# Side-chain changes in an antibody Fv against TusB

The surface this antibody Fv covered on the sulfurtransferase complex subunit TusB from Microbulbifer spanned helices, strands and loops. It was largely polar, with acidic, basic and amide side chains alongside a few hydrophobic ones.

Target sequence: MTLHIVSKSPYTSSALKECLGAFAQDDSLLLIEDGVYALRHEALETVPSTQIFCLEEDVAARGQQKLAANMDRVEMIDDARWVQLCTQHQPIVSWFR

Starting Fv: VH: QVQLQESGPGLVKPSETLSLTCTVSGFDVDIMQTHWVRQAPGKGLEWLGVINDEGNTKYNTPFTSRLTISVDTSKNQFSLKLSSVTAADTAVYYCARRHNSALAHWGQGTLVTVSS VL: EIVLTQSPDFQSVTPKEKVTITCRASQSVRDNLHWYQQKPDQSPKLLIKHARLLSSGIPSRFSGSGSGTDFTLTINSLEAEDAATYYCQQHDSYPFTFGQGTKLEIK

Modelled complex:
């Protein structure tokens, strides 16, 4: 199972689109930095994962807390949870272009 | 620091409506998800339901016809109403804030006794 | 609905001993399981998140393990203040459910 980390906005980058091109059924998605703007983007509905992670600090800094809190399949996480997810996945792939 | 405090009457007559308020301080209710949990004397914890800041709710199945959870963002408060109560509804009622998926912050709880 | 079954229901324990409490889910909850401690006349207190992550301020004698359907809470050197009831809770799907509780008493 791959952990995909997206750090760029789908409104300014193809990172999410490219990630979804490589995304397998059992893979996980973590949104960090400007990647948290994916929560607003319709492409998120095509993610096959039943659970989507986003870094709480980045969500708060970008004013996305209400959106994240209202999506049942979205989990806002801290650094300790991020480390735990990394131990549960192989490989880990960053999407930052 | 987030603090939650339940308040309401300690005694409710059978068949009437139990009404509770959860007052939140140190955090805005318009970005939080609040859960209600109860505990009958000497028994375990029972999840009742949840509300988000937009007023969307989910209730545990046995309570769908009797339970109403609401939010008043101007007062930083959540409310619980449970209609048609019986002695089986005697319990300590808690409100709790969900943070990082866990019920991380709990109120002190308020005991409600249903008795004639 | 996901049923959580704890074991044992009750245990009388001696200080300094190692205590193990188990929680079994009726179906996989992945790592979406938390542990709470409740002392007499107090509200529940978050102890462990996501099966194994200690909540802030929780002593290191507490630890959690497991994933899927089988989870364990361990107290490595019991102290008198650890006398409490312990609950597991899943958030994998609504409705959220708790185990029936495990009460620890000091001998």
């Amino acid at each position: 199972m791959t952990l995909h980390i997206v750090s760029k906005s789908p409104y300014t980058s193809s990172a999410l689109k490219e990630c979804l091109g490589a995304f397998a059924q059992d893979d996980s998605l973590l949104l960090i930095e400007d990647g948290v703007y994916a929560l607003r983007h319709e492409a998120l509905e095509t993610v096959p994962s039943t659970q989507i992670f986003c870094l709480e600090e980045d969500v708060a800094a970008r004013g996305q807390q209400k959106l994240a809190a209202n999506m049942d399949r979205v989990e806002m996480i801290d650094d300790a949870r991020w480390v735990q997810l990394c131990t549960q996945h192989q490989p880990i792939v960053s999407w930052f272009r | 620091q987030v603090q939650l405090q339940e308040s309401g009457p300690g005694l409710v007559k059978p068949s009437e409506t139990l009404s509770l308020t959860c007052t939140v301080s140190g955090f805005d209710v318009d970005i939080m998800q609040t859960h209600w949990v109860r505990q009958a004397p000497g028994k375990g914890l029972e999840w009742l339901g949840v509300i988000n800041d937009e007023g969307n709710t989910k209730y545990n199945t046995p309570f769908t016809s009797r339970l109403t959870i609401s939010v008043d963002t101007s007062k930083n408060q959540f409310s619980l109403k449970l209609s048609s109560v019986t002695a089986a509804d005697t319990a300590v009622y808690y409100c709790a804030r969900r943070h990082n998926s866990a019920l991380a912050h709990w109120g002190q709880g308020t005991l409600v006794t249903v008795s004639s | 609905e996901i049923v959580l079954t704890q074991s044992p229901d009750f245990q009388s324990v001696t200080p300094k001993e190692k205590v193990t409490i188990t929680c079994r889910a009726s179906q996989s909850v992945r790592d979406n399981l938390h542990w709470y401690q409740q002392k007499p006349d107090q509200s529940p207190k978050l102890l462990i998140k996501h099966a194994r992550l200690l909540s802030s301020g929780i002593p290191s004698r507490f630890s959690g393990s497991g994933s899927g359907t089988d989870f364990t809470l361990t107290i490595n050197s019991l102290e008198a203040e650890d006398a409490a009831t312990y609950y597991c809770q899943q958030h994998d799907s609504y409705p959220f459910t708790f185990g029936q509780g495990t009460k620890l008493e000091i001998k």

Every structure and effect here came from computational prediction rather than measurement. H: and L: mark the antibody's heavy and light chains, and residues without a prefix belong to TusB. Numbering is sequential along each chain.

## 1. H:aspartate 53 to serine

In the starting design, H:Asp53 in CDR-H2 only grazed Lys66 and Asn70. For the serine variant, the predicted strength of binding grew greatly, and it became the running best. H:Ser53 hydrogen-bonded to Asn70 through both backbone and side chain. The smaller residue probably let the loop settle against this helix.

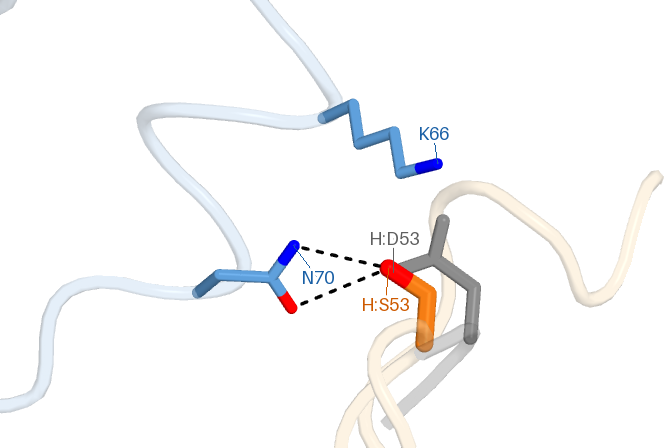
H:aspartate 53 to serine, with the old side chain in gray, the new one in orange, and the target's Lys66 and Asn70 in blue. Throughout, dashed lines are the polar contacts of just the one model drawn; the discussion ignores those that don't recur across predictions.

## 2. L:aspartate 31 to glycine

L:Asp31 in CDR-L1 formed a salt bridge with Arg81 and a hydrogen bond to Gln88. Grafting glycine onto the running best loosened its modelled grip on the target, so the aspartate stayed. Glycine made no lasting contact, and losing both polar interactions was the likely cost.

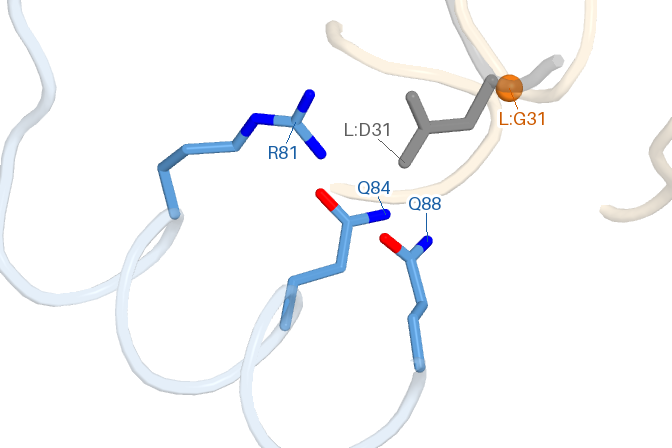
L:aspartate 31 to glycine, beside Arg81, Gln84 and Gln88.

## 3. L:asparagine 32 to tyrosine

Next along CDR-L1, L:Asn32 hardly reached Gln51, Glu75 and Arg81. When it came to tyrosine, predicted binding got better, and the change was carried forward.

L:Tyr32 hydrogen-bonded to all three residues and rested against Gln51 and Glu75. Its long, hydroxyl-tipped ring apparently crossed a gap that asparagine could not. That seemed to outweigh losses elsewhere: the H:Lys58 salt bridge to Asp72, H:Ser101 packing against Glu75, and the L:Arg30 hydrogen bond to Thr50.

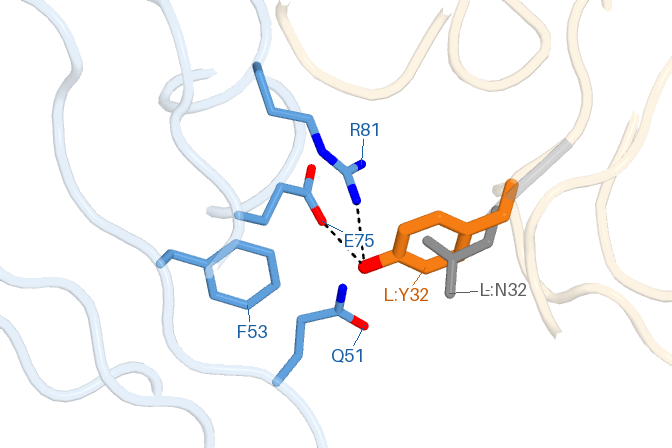
L:asparagine 32 to tyrosine, with Gln51, Phe53, Glu75 and Arg81.

## 4. H:aspartate 30 to glutamate

H:Asp30 in CDR-H1 lay against Lys66 and formed a salt bridge with it. When glutamate was introduced into the running best, computed binding held steady, and the change was not kept. H:Glu30 retained the salt bridge without the packing, suggesting that charge mattered more here than length.

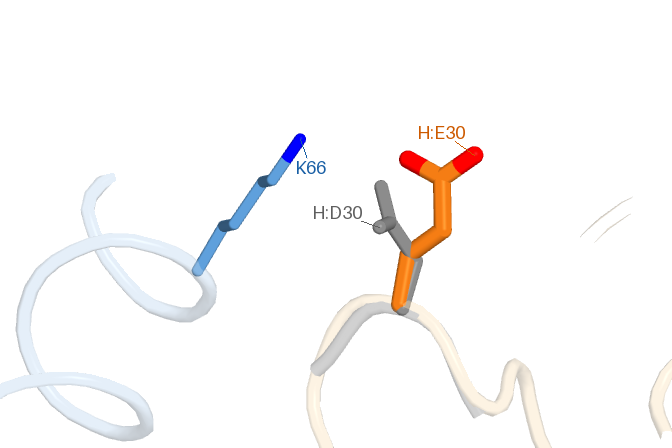
H:aspartate 30 to glutamate, next to Lys66.

## 5. H:aspartate 30 to tyrosine

Consider tyrosine in place of that same partner of Lys66. It worsened predicted binding, so H:Asp30 remained. The ring leaned on Lys66 but could not form a salt bridge, and L:Tyr32 lost its packing against Gln51. Read alongside the glutamate variant, this pointed to a preference for an acid.

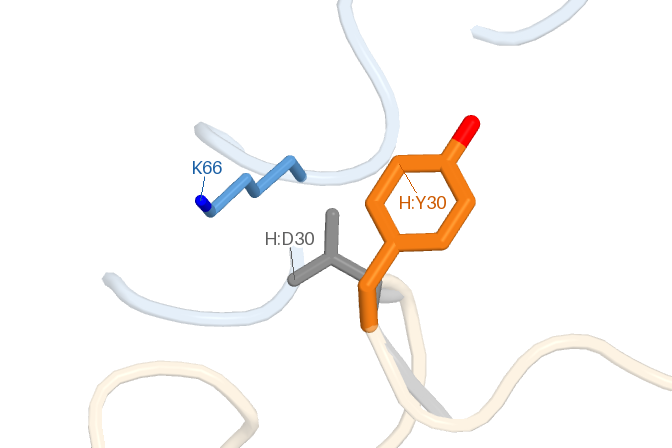
H:aspartate 30 to tyrosine, next to Lys66.

## 6. H:isoleucine 31 to proline

H:Ile31 in CDR-H1 nestled against Gln65 and Lys66. Predicted affinity following the change to proline turned out lower, and isoleucine was retained. H:Pro31 gave up both contacts and only brushed Ala69. Proline probably could not cover the aliphatic parts of those side chains, and its rigid ring may also have constrained the loop.

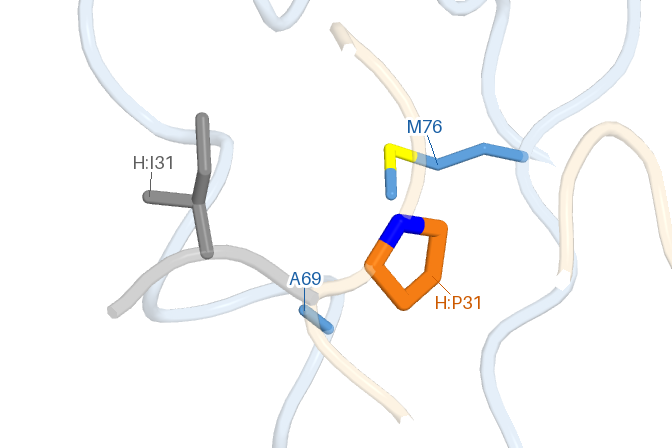
H:isoleucine 31 to proline near Ala69 and Met76, with the old binder laid onto the new pose.

## 7. H:glutamate 54 to tyrosine, L:aspartate 31 to glutamine, L:lysine 49 to histidine

H:Glu54 in CDR-H2 rested on Asn70, L:Asp31 engaged Arg81 and Gln88, and the framework residue L:Lys49 formed a salt bridge with Asp78. For this variant, the predicted strength of binding shrank sharply, and it was set aside.

H:Tyr54 lay against Lys66 and Asn70, with a backbone hydrogen bond to the latter. L:Gln31 held only Gln88, and L:His49 had no stable partner. H:Asn100 also traded its hydrogen bonds to Glu56 and Met76 for one to Asp78. The lost salt bridges were a plausible cause, though the changes were not separated.

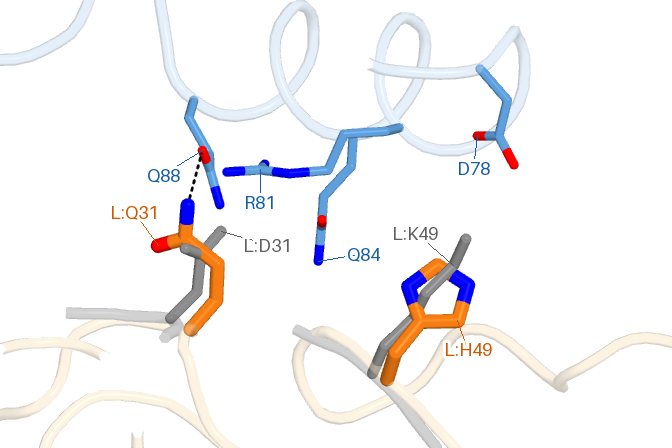
L:aspartate 31 to glutamine and L:lysine 49 to histidine, with Asp78, Arg81, Gln84 and Gln88.

## 8. H:glutamate 54 to leucine, H:asparagine 100 to histidine, L:histidine 50 to aspartate

H:Glu54 touched Asn70, while H:Asn100 in CDR-H3 hydrogen-bonded to Glu56 and the Met76 backbone. L:His50 in CDR-L2 lay against Arg81 and hydrogen-bonded to Glu75 and, through its backbone, Gln84. Grafting these changes onto the running best loosened its predicted grip, and none was kept.

H:Leu54 still touched Asn70, and H:His100 kept the Glu56 bond while packing against Glu56, Ile77 and Asp78. L:Asp50 gained a salt bridge to Arg81 but put negative charge beside Glu75, and L:Tyr32 lost hold of both residues. Repulsion may have disturbed this cluster, although the heavy-chain changes could have contributed.

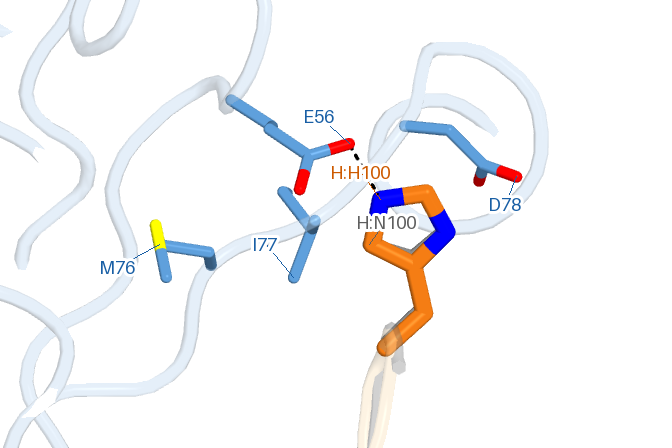
H:asparagine 100 to histidine, with Glu56, Met76, Ile77 and Asp78.

## 9. H:serine 53 to glycine

H:Ser53 held Asn70 through backbone and side chain. With glycine, predicted binding stayed about where it was, and serine remained in the running best.

H:Gly53 preserved the backbone bond. H:Asp30 left Lys66 for a backbone bond to Asn70, H:Asn52 lost its Asn70 bond, and H:Lys58 regained Asp72. These shifts may have offset each other, but small size looked more important than the hydroxyl.

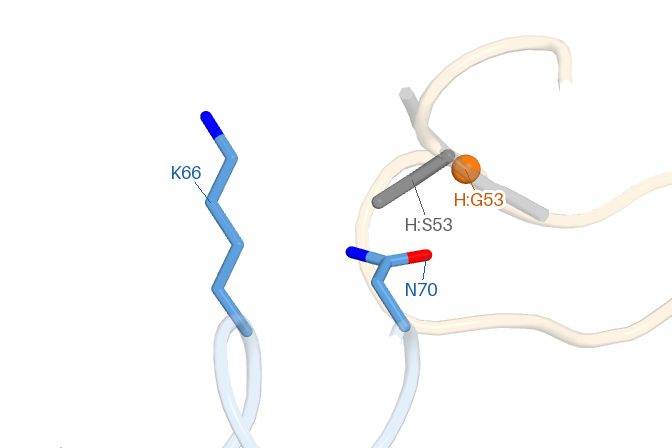
H:serine 53 to glycine, beside Lys66 and Asn70.

## 10. H:asparagine 52 to arginine, H:serine 101 to tyrosine, L:arginine 30 to tyrosine

H:Asn52 in CDR-H2 packed against and hydrogen-bonded to Asn70, H:Ser101 in CDR-H3 hydrogen-bonded to Glu75, and L:Arg30 in CDR-L1 skimmed Thr50 and Gln51. When the three replacements were introduced, predicted binding declined steeply, and the running best stood. The Fv could not be placed reliably on TusB, so there were no trustworthy contacts to explain the result.

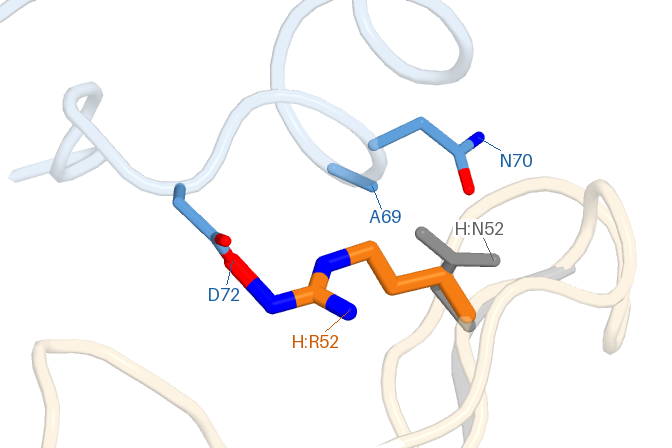
H:asparagine 52 to arginine, with Ala69, Asn70 and Asp72.

## 11. L:histidine 50 to asparagine

Consider asparagine alone in place of L:His50, which contacted Glu75, Arg81 and Gln84. It greatly worsened predicted binding and was dropped. L:Asn50 found no consistent partner, the Fv shifted on the target, and L:Tyr32 lost Glu75 as well as its packing against Gln51. Histidine probably supplied both reach and hydrogen bonding, helping to keep the tyrosine seated.

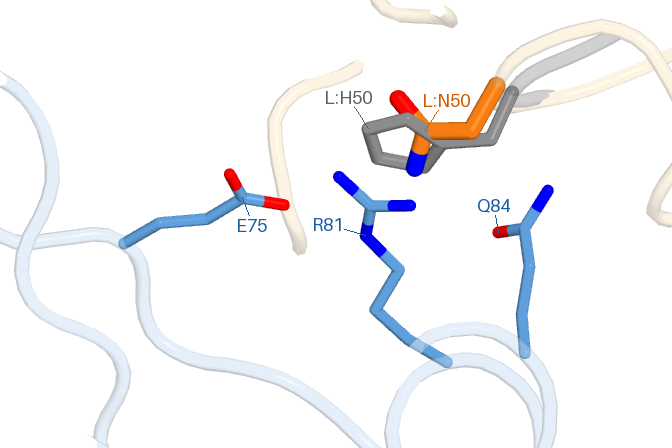
L:histidine 50 to asparagine, with Glu75, Arg81 and Gln84.

## 12. H:isoleucine 31 to glutamine, H:histidine 99 to tyrosine, L:histidine 50 to tryptophan

H:Ile31 covered Gln65 and Lys66, H:His99 in CDR-H3 hydrogen-bonded to Glu56, and L:His50 engaged Glu75, Arg81 and Gln84. Computed affinity following these changes turned out far lower, so the running best was unchanged.

H:Gln31 touched only Gln65. H:Tyr99 and L:Trp50 replaced the hydrogen bonds to Glu56 and Glu75 with packing, while H:Asp30 lost Lys66. Covering carboxylates without bonding to them may have been costly, but no single change could be blamed.

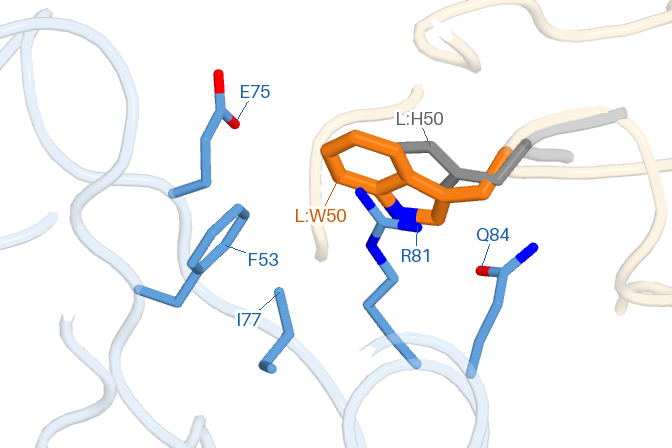
L:histidine 50 to tryptophan, with Phe53, Glu75, Ile77, Arg81 and Gln84.

## 13. H:asparagine 100 to leucine, L:lysine 49 to arginine, L:tyrosine 94 to lysine

H:Asn100 hydrogen-bonded to Glu56 and the Met76 backbone, L:Lys49 paired with Asp78, and L:Tyr94 in CDR-L3 grazed Asp72. For this variant, the predicted strength of binding grew, and all three changes entered the running best.

H:Leu100 exchanged the hydrogen bonds for packing against Glu56, Ile77 and Asp78. L:Arg49 maintained the salt bridge, and L:Lys94 scarcely reached Asp72. Hydrophobic contact around Ile77 may have helped, but leucine was never tested alone, and histidine had touched the same residues in the lower-ranked variant 8.

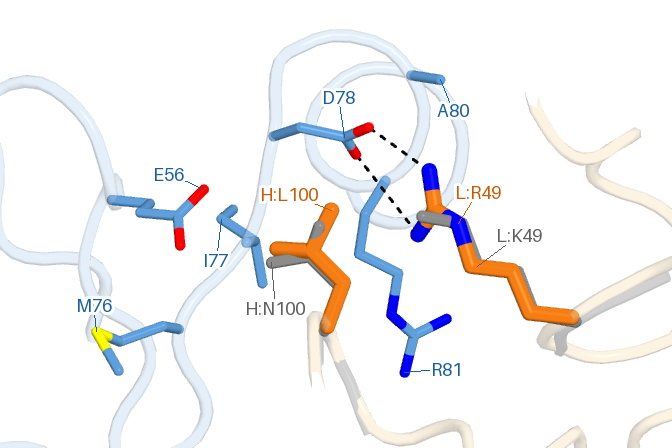
H:asparagine 100 to leucine and L:lysine 49 to arginine, with Glu56, Met76, Ile77, Asp78, Ala80 and Arg81.

## 14. L:arginine 52 to tyrosine

L:Arg52 in CDR-L2 made only glancing contact with Gln84. Grafting tyrosine onto the running best left its modelled grip essentially unchanged, and arginine stayed. L:Tyr52 did settle against Gln84, but that extra contact apparently contributed little.

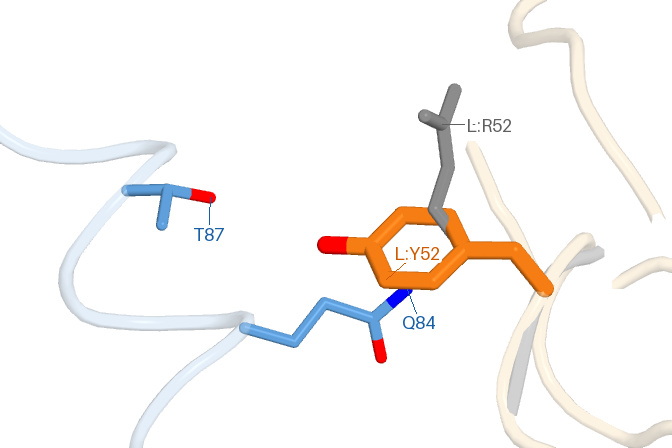
L:arginine 52 to tyrosine, near Gln84 and Thr87.

## 15. H:serine 53 to asparagine, L:arginine 30 to tryptophan, L:arginine 49 to glutamine

H:Ser53 hydrogen-bonded to Asn70, L:Arg30 brushed Gln51, and L:Arg49 paired with Asp78. When it came to this combination, predicted binding got much worse, and it was not adopted.

H:Asn53 bonded to the Lys66 backbone instead of Asn70. Neither L:Trp30 nor L:Gln49 kept a stable contact, and L:Tyr32 lost Gln51 and Arg81. The drop fit a preference for a small residue at H:53 and a positive charge at L:49, without isolating either.

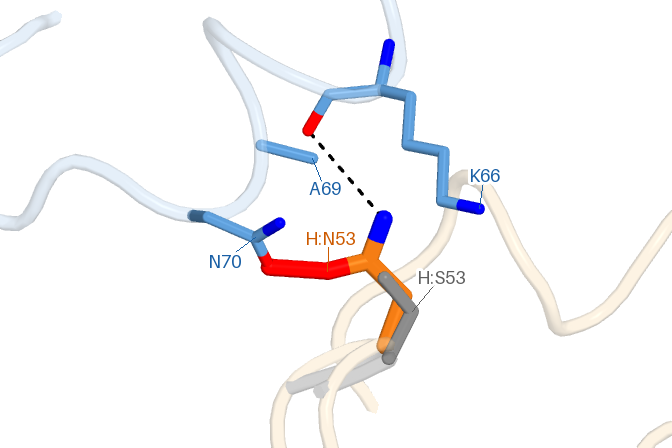
H:serine 53 to asparagine, with Lys66, Ala69 and Asn70.

## What the predictions favored against TusB

Variant 13 was the overall best, with predicted binding far better than the start. It carried H:Ser53, H:Leu100, L:Tyr32, L:Arg49 and L:Lys94, and its interface was modelled with confidence.

Final Fv: VH: QVQLQESGPGLVKPSETLSLTCTVSGFDVDIMQTHWVRQAPGKGLEWLGVINSEGNTKYNTPFTSRLTISVDTSKNQFSLKLSSVTAADTAVYYCARRHLSALAHWGQGTLVTVSS VL: EIVLTQSPDFQSVTPKEKVTITCRASQSVRDYLHWYQQKPDQSPKLLIRHARLLSSGIPSRFSGSGSGTDFTLTINSLEAEDAATYYCQQHDSKPFTFGQGTKLEIK

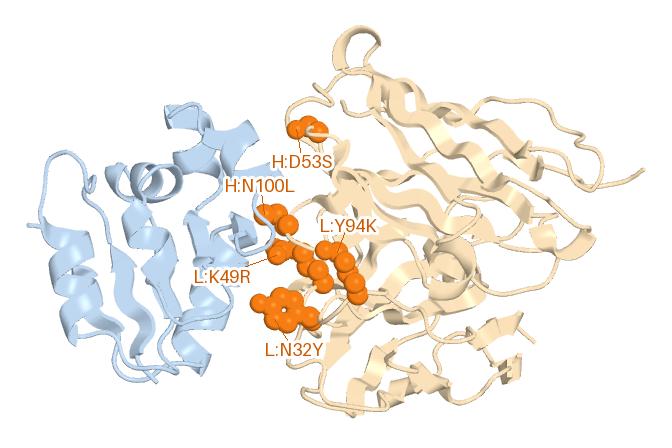
The final complex, with TusB in pale blue, the Fv in pale orange, and side chains that differ from the start as orange spheres.

On the heavy chain, the predictions favored an acid at H:30 facing Lys66, an aliphatic side chain at H:31 against Gln65 and Lys66, and a small residue at H:53 whose backbone could reach Asn70. H:His99 bonding to Glu56 and H:Leu100 covering Ile77 also featured in the best design, though both positions were varied only in combinations.

On the light chain, they favored an acid at L:31 for Arg81, plus hydrogen-bonding rings, L:Tyr32 and L:His50, spanning Glu75 and Arg81. Lysine or arginine at L:49 paired with Asp78, and both combinations that removed this charge fared far worse.

The changes to avoid, by these predictions, were removing those charged partners, putting proline at H:31, and replacing L:His50 with asparagine. Less certainly, they also argued against an acid beside Glu75 and anything larger than serine at H:53. Added aromatic packing alone brought no predicted gain, and the ring that did help also made hydrogen bonds to this polar surface.